Q: The target is a CsgD-family DNA-binding transcriptional regulator from Rhodobacter: MKSQALLDLAVALAQADDPFAPFAQFLAARGGRGFFYGFAALSSDLHQIGYTDGLHFHHSYSAEWEEAVGPQALIDNDHSIEAMDRGARMVEWMPMDYAPFLATLSPKQRKQFEIEADLGMICGASLLLDGHRLGFSGMGLWTETQRTHEMFRLHWDRFGAELTAASNLLDVAVREARPNLLVRLTPREIDCLAWLAHGLRPSEICYRLGISEKTFEKHIATAKAKLKSRTRDQALAKAVLLNLLPL

The starting design is a 73-residue minibinder: MKKKFDYDEILVAISDIYEAVVDEDLEKFEKLAKEAKEDYDARDLITVVEDLVEDIDDDDDDDFERIIEIIRR

Predicted starting complex, target first:
């Protein structure tokens, strides 16, 4: 039963120290080669500086991909991310024959696509996940066997609904349940932000935690950097939006 | 073998080291600093620490200076 495999995955995602491992195994069993998963507190953060500031992500792509592309170039230049930002819920990476498709891309998007194609990353899908009301959650799925648009469609007709459901299960397990797996705030950074969210002044927080105001400021500084925020208020808002605080 | 500069990964390492300094856990501080130095170029580590110091109004920051000092060692 397809439902049982998804139920088993949901349990494994909730229990695993690394939920990306059981997800990768589920994907591989269905012909997938890799994935890029990410979320942001506000979808507008993707527009302000080329789609990357404020995105927290994990991927299973190769070291060769890291050298040739890397997460920043993917996010900046990937045509499917642009389409998802405009509301597309599913974007086939190559929706038509190769040469005609390249003609539809901007110069930066074409260069990016060709670099990834040289690594064999031609066929796949990008998914806008169900996510938060205000935020963004996305998944890129690289398929194992698809070298042409037609072969991708055959694979997707068979596995696409299941992989879409699995991707949304991963998003719940990470973004909703354990967002600190990707944002990686320390216990003290969380404590400082959580007390701010409860309305305590810095001096009161310092007293409760047994730390100096200088120490509090440093915890806030590292938390702001991790949350890609310019101010304490912005960092606190993002921490609440990303469900990072025990409230 | 040293990893490429990665601000976000270095930031996580620095914040973990800083937690050990604040907790006065000297053994953990030295262990985490050693691990960071094995993974990253010292200049890259110091770059991130100095960036964090610039965002703070007060130059009187003994704990970040201790981190810089152990990295430079």
């Amino acid at each position: 039963m397809k439902s049982q495999a998804l139920l088993d995955l949901a349990v494994a995602l909730a229990q695993a120290d690394d939920p990306f491992a059981p997800f990768a195994q589920f994907l591989a069993a269905r012909g997938g080669r890799g994935f890029f998963y990410g979320f942001a507190a506000l979808s507008s953060d993707l527009h302000q500086i080329g789609y990357t500031d404020g995105l927290h992500f994990h991927h299973s792509y190769s070291a060769e991909w890291e050298e040739a592309v890397g997460p920043q170039a993917l996010i900046d230049n990937d045509h499917s991310i642009e389409a998802m930002d405009r509301g597309a819920r599913m974007v086939e990476w190559m929706p038509m024959d190769y040469a005609p498709f390249l003609a539809t891309l901007s110069p930066k998007q074409r260069k990016q696509f060709e670099i990834e194609a040289d690594l064999g990353m031609i066929c796949g899908a990008s998914l806008l996940l169900d996510g938060h009301r205000l935020g963004f959650s996305g998944m890129g799925l690289w398929t194992e066997t698809q070298r042409t648009h037609e072969m991708f469609r055959l694979h997707w007709d068979r596995f696409g609904a299941e992989l879409t459901a699995a991707s949304n299960l991963l998003d719940v397990a990470v973004r909703e349940a354990r967002p600190n797996l990707l944002v990686r705030l320390t216990p003290r950074e969380i404590d400082c932000l959580a007390w701010l969210a409860h309305g305590l002044r810095p001096s009161e927080i310092c007293y409760r935690l047994g730390i100096s105001e200088k120490t509090f400021e440093k915890h806030i500084a590292t938390a702001k950097a991790k949350l890609k925020s310019r101010t304490r208020d912005q960092a606190l808002a993002k921490a609440v939006l990303l469900n990072l605080l025990p409230l | 073998m040293k990893k490429k500069f990665d601000y976000d990964e270095i930031l996580v390492a620095i914040s973990d080291i800083y937690e050990a300094v604040v907790d006065e856990d000297l053994e953990k501080f030295e262990k985490l600093a050693k691990e960071a130095k094995e993974d990253y170029d010292a200049r890259d580590l110091i770059t991130v620490v100095e960036d964090l110091v610039e965002d703070i109004d007060d130059d009187d920051d003994d704990d970040f200076e201790r981190i810089i000092e152990i990295i430079r060692r």

How does it sit on the target?

A: All structures and binding effects here are computed, with none measured in a laboratory. The binder's first helix lies across target T215, H219, T222, A225 and K226, with support from its third and fourth helices. Binder D8, E9, D58 and D61 form salt bridges with target K228, R184, K214 and K218, respectively.

Q: The first round makes the swap L11V in the binder's first helix. What happens?

A: It gives a better predicted binder, which becomes the reference for further swaps. Valine keeps leucine's contacts with target A225 and K226 but leaves T222, while binder D23 and D55 gain salt bridges to target R188 and K224. The shorter side chain may let the helices settle more favorably.

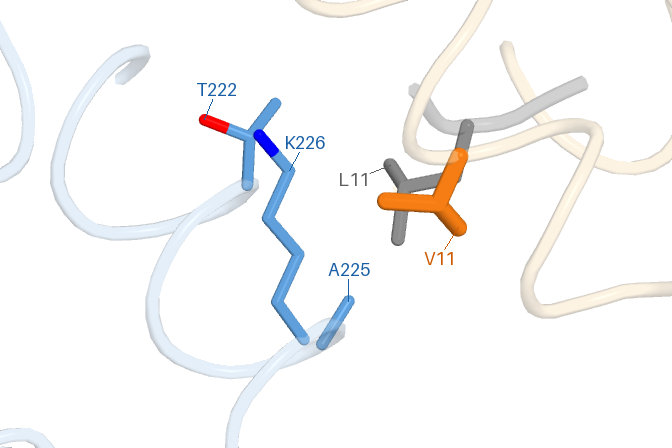
L11V beside target T222, A225 and K226, with the old side chain gray, the new one orange and target residues blue. Dashes in these pictures mark polar contacts in a single prediction; the discussion ignores those that don't recur across predictions.

Q: What about K4P, Y18L and E54K together?

A: They are expected to enhance affinity, and all are carried forward. In the first helix, leucine keeps tyrosine's packing against target K218 and H219 but gives up T215. Neither the loop proline nor the third-helix lysine holds a lasting contact, while binder D63 gains a salt bridge to target K218 and D23 loses its own. No single swap can take the credit.

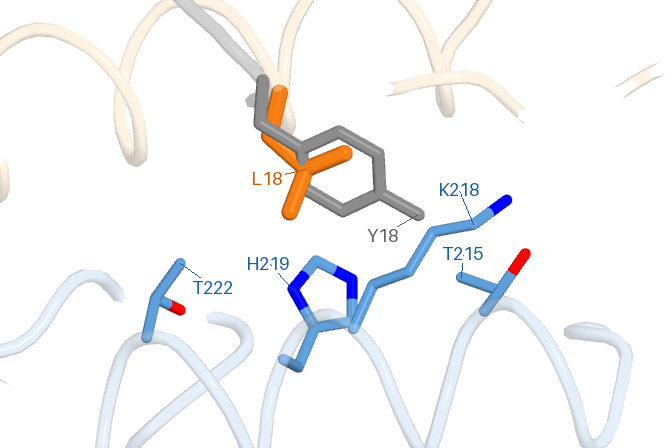
Y18L with target T215, K218, H219 and T222.

Q: And F64Y, in the fourth helix?

A: This is a poorer predicted binder. Phenylalanine rests against target K218, whereas tyrosine only grazes K218 and T222. Binder E19 also loses its hydrogen bond to target T186, and D55 its salt bridge to target K224. The added hydroxyl may fit poorly and nudge the interface.

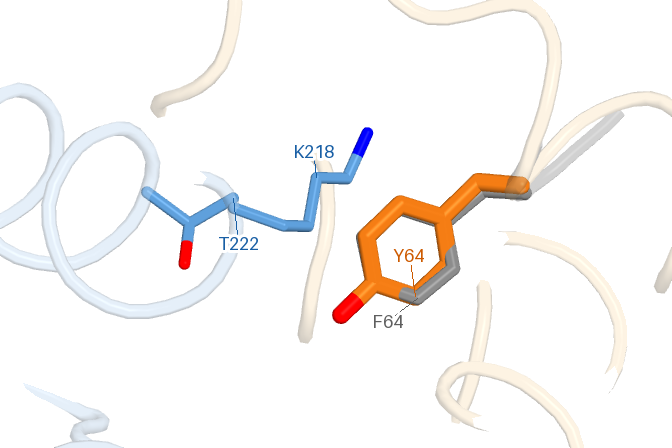
F64Y near target K218 and T222, with the old binder laid onto the new pose.

Q: What does D16Q do in the first helix?

A: Predicted affinity is about the same, so the reference stays. Either side chain merely brushes target T186, suggesting that this charge contributes little.

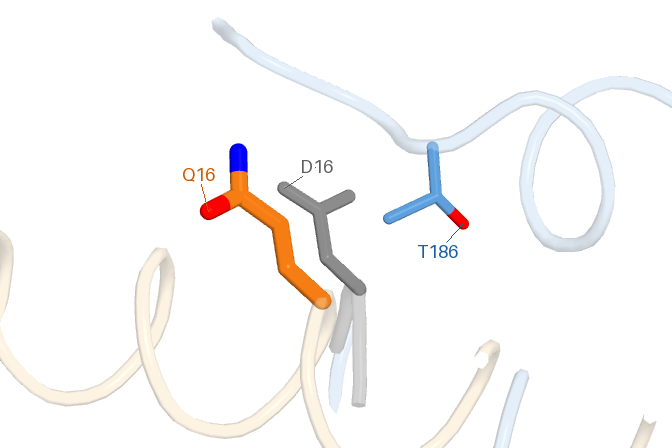
D16Q beside target T186.

Q: How does a round combining E9K, V11L and F64Y fare?

A: It is expected to reduce affinity. Reversing the charge at binder position 9 removes the salt bridge to target R184, while leucine touches target A225 and K226 as valine does. Tyrosine still meets target K218 here, but F64Y is unfavorable alone, so the cost of the other swaps is unclear.

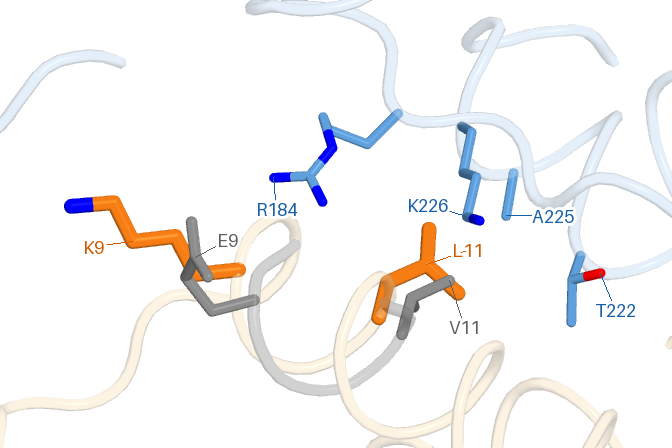
V11L and E9K with target R184, T222, A225 and K226.

Q: And S15K with F64Y?

A: The pair makes a far poorer predicted binder, with no reliable bound arrangement. In the reference, binder S15 sits against target T222 and hydrogen-bonds to K226. The drop exceeds that of F64Y alone, implicating the new lysine, which probably crowds this spot and brings like charges together.

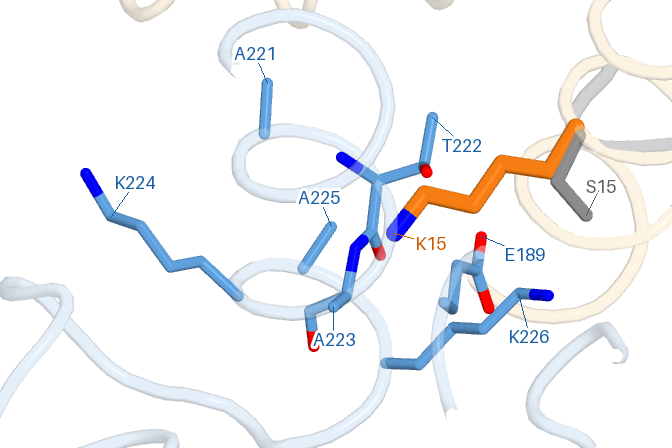
S15K laid onto the earlier design's pose, near target E189, T222, A225 and K226.

Q: What follows from D62L, in the fourth helix?

A: The swap is expected to reduce affinity. The reference's aspartate forms a salt bridge with target K218, while leucine finds no steady partner. Losing a negative charge beside that lysine is a plausible cause.

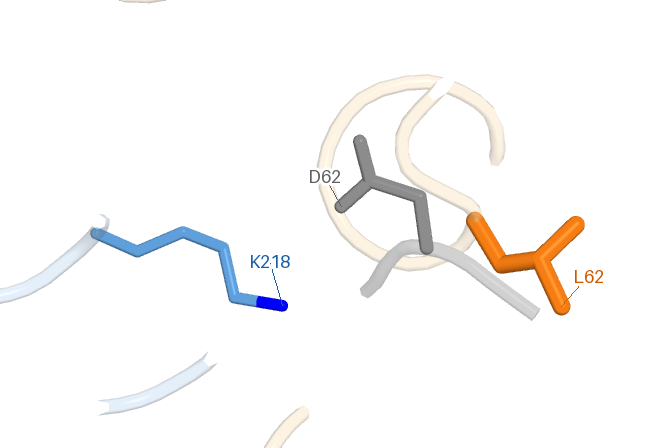
D62L beside target K218.

Q: What about L18D with F64D?

A: That design is a much poorer predicted binder. Binder L18 and F64 both lean on target K218, and L18 also meets target H219. Afterward, D18 hardly reaches K218, and D64 pairs with target K214 instead. The new salt bridge apparently cannot replace nonpolar packing along the lysine's hydrocarbon stem, though the swaps' effects are not separated.

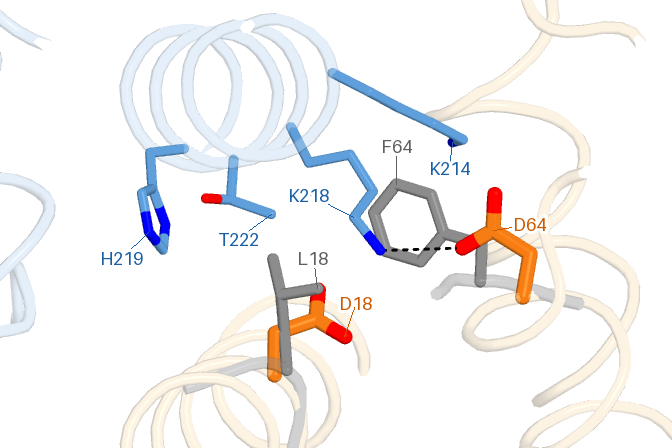
L18D and F64D with target K214, K218, H219 and T222.

Q: And V22I with D62E?

A: This is a better predicted binder and the new reference. Isoleucine, in the first helix, keeps valine's contact with target T215, while glutamate lacks aspartate's bridge to target K218. Binder L18 leaves target H219, but binder E19, D55 and D58 gain contacts with target H219, A221 and K214, respectively. The extra carbon at 22 may improve the fit, and glutamate, unlike leucine, preserves the charge at 62. Either could contribute.

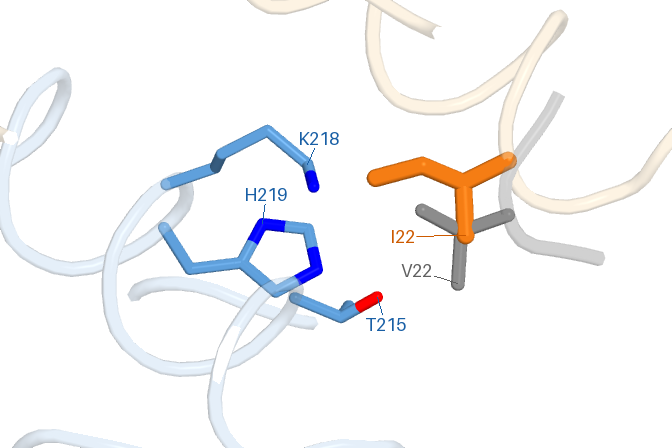
V22I with target T215, K218 and H219.

Q: How do D55W, D58Q and F64H fare?

A: Together they are expected to reduce affinity sharply. Tryptophan, in the third helix, covers target A221, K224 and A225 but forfeits the salt bridge to K224. The loop glutamine likewise loses the bridge to target K214, while histidine stays against target K218. Lost charge pairing is a likely cause, although the more polar ring at 64 may matter too.

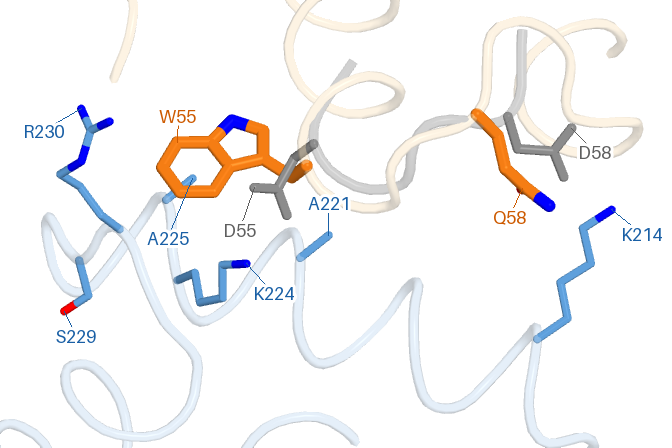
D55W and D58Q near target K214, A221, K224 and A225.

Q: What about D8N, E19Q and V21A, all in the first helix?

A: The result is a far poorer predicted binder that sits differently. In the reference, binder D8 pairs with target K228, and E19 hydrogen-bonds to target T186 and the R188 backbone. Now the asparagine meets target A14 and the glutamine target Q4. Position 21 has no steady contact either way. Removing the acids may weaken the preference for the basic site, or alanine may alter the binder's own packing.

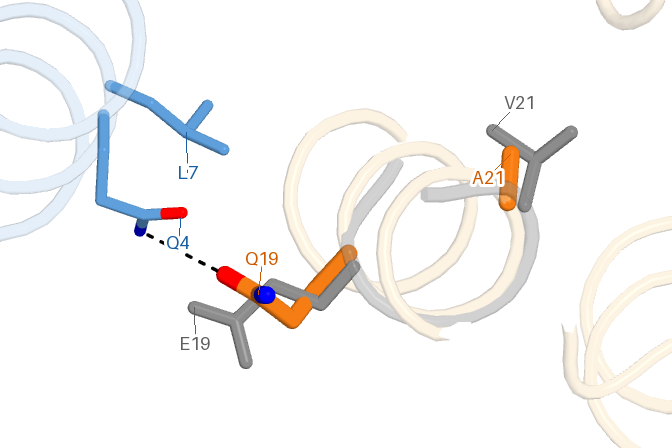
E19Q and V21A with target Q4 and L7, the old binder laid onto the new pose.

Q: And a round of D8S, K54A and E65L?

A: Expected affinity hardly changes, and the swaps are not kept. Serine replaces the salt bridge to target K228 with a hydrogen bond, which may be an adequate substitute. Binder positions 54 and 65 have no lasting target contact before or after.

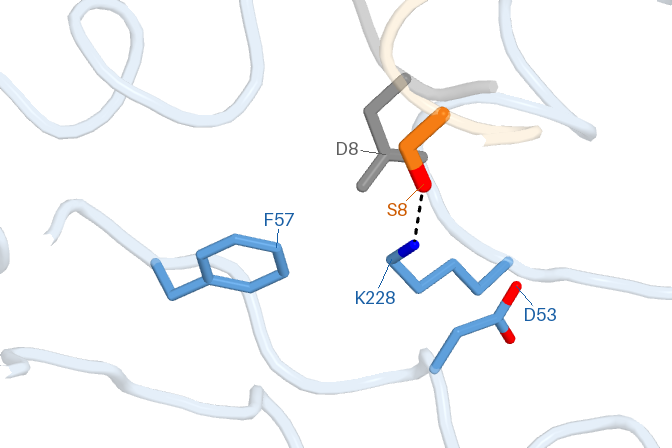
D8S with target D53, F57 and K228.

Q: What comes of I22W with D55E?

A: They are expected to reduce affinity greatly. Tryptophan reaches beyond target T215 to R188, L209, I211 and H219, while binder E19 loses its contact with H219. Glutamate at 55 keeps aspartate's contacts with target A221 and K224. That makes the bulky ring the likelier culprit, since touching more surface need not mean fitting it well.

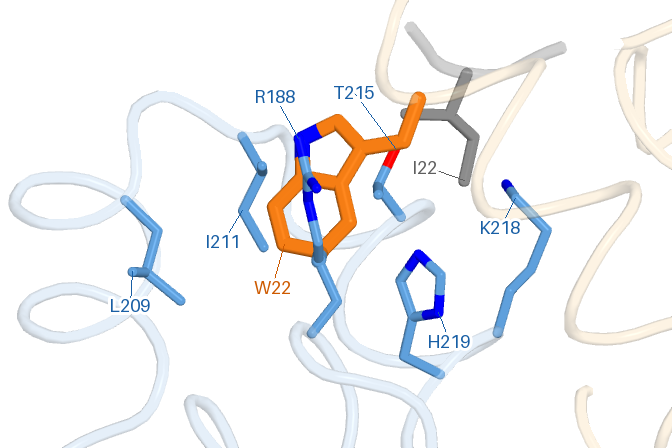
I22W among target R188, L209, I211, T215 and H219.

Q: And E9W with D61E?

A: This is a much poorer predicted binder. Tryptophan lies against target R184 but cannot replace the charge pairing. In the binder's loop, D61 both packs and forms a salt bridge with target K218, whereas glutamate holds no steady contact. Reach may matter as well as charge there, though either swap could drive the loss.

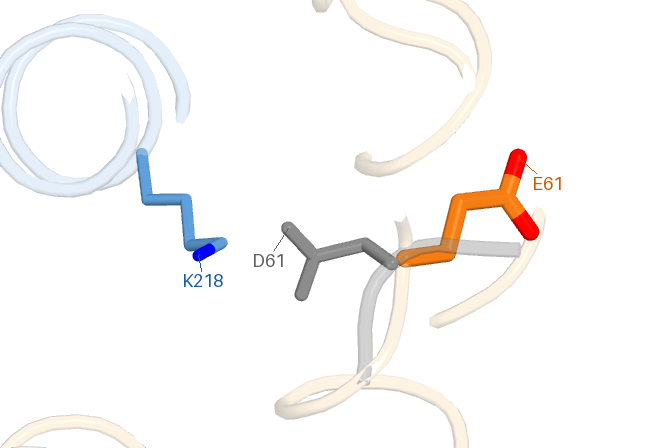
D61E beside target K218.

Q: What do D16T and E19D do?

A: Predicted binding stays roughly level, so the reference is unchanged. Threonine drops a faint contact with target T186. The shorter acid at 19 loses glutamate's hydrogen bonds and only skims target T186, R188 and H219. The contacts do not explain why this costs so little.

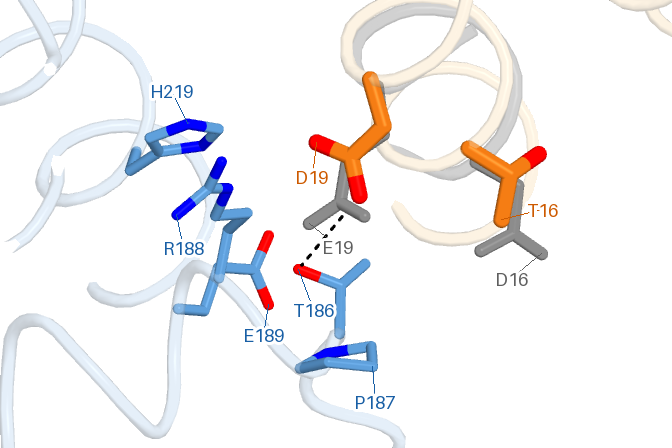
E19D and D16T near target T186, R188 and H219.

Q: How about E9Q with S15W?

A: They yield a far poorer predicted binder that cannot be placed reliably on the target. Glutamine removes the charge that pairs with target R184, and tryptophan probably cannot fit where serine nestles against target T222 and K226. This echoes S15K, although neither swap is isolated.

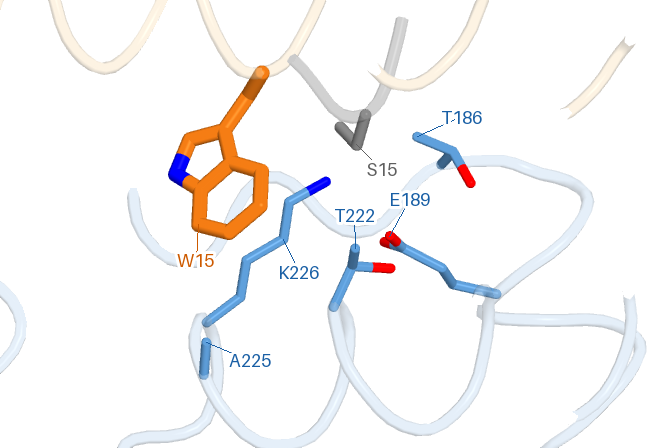
S15W laid onto the earlier design's pose, near target T186, E189, T222 and K226.

Q: And I56Q, in the third helix?

A: It is expected to reduce affinity. Isoleucine packs against target E217 and K218, while glutamine keeps the K218 contact and hydrogen-bonds to the E217 backbone. That bond seemingly does not repay the loss of branched, nonpolar packing.

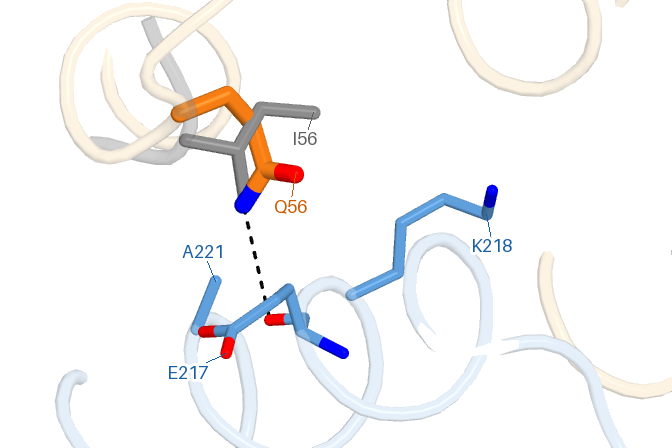
I56Q with target E217, K218 and A221.

Q: Which design comes out best overall?

A: The reference carrying K4P, L11V, Y18L, V22I, E54K and D62E, a far better predicted binder than the start, with a confidently modelled interface: MKKPFDYDEIVVAISDILEAVIDEDLEKFEKLAKEAKEDYDARDLITVVEDLVKDIDDDDDEDFERIIEIIRR

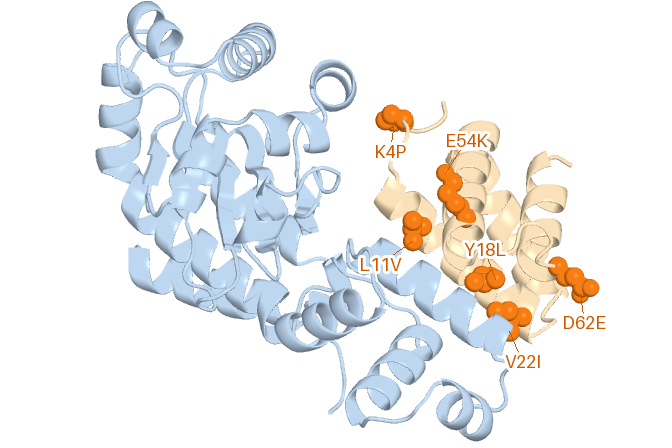
The final complex, with the target pale blue, the binder pale orange and side chains that differ from the start as orange spheres.

Q: What does this target want from a binder?

A: The predictions favor compact nonpolar packing bordered by acids. On the binder, that means valine at 11 against target A225 and K226, a small serine at 15 beside target T222, and isoleucine at 22 on target T215. Binder L18, I56 and F64 surround target K218, while acids at binder positions 9, 55, 58 and 61 meet target R184, K224, K214 and K218. An acid also suits 62, and serine at 8 and aspartate at 19 appear tolerated.

Many of these preferences rest on combined swaps. With that caution, the predictions disfavor bulk at 15 or 22, more polar side chains at 18, 56 or 64, and stripping away the acids that face this basic surface.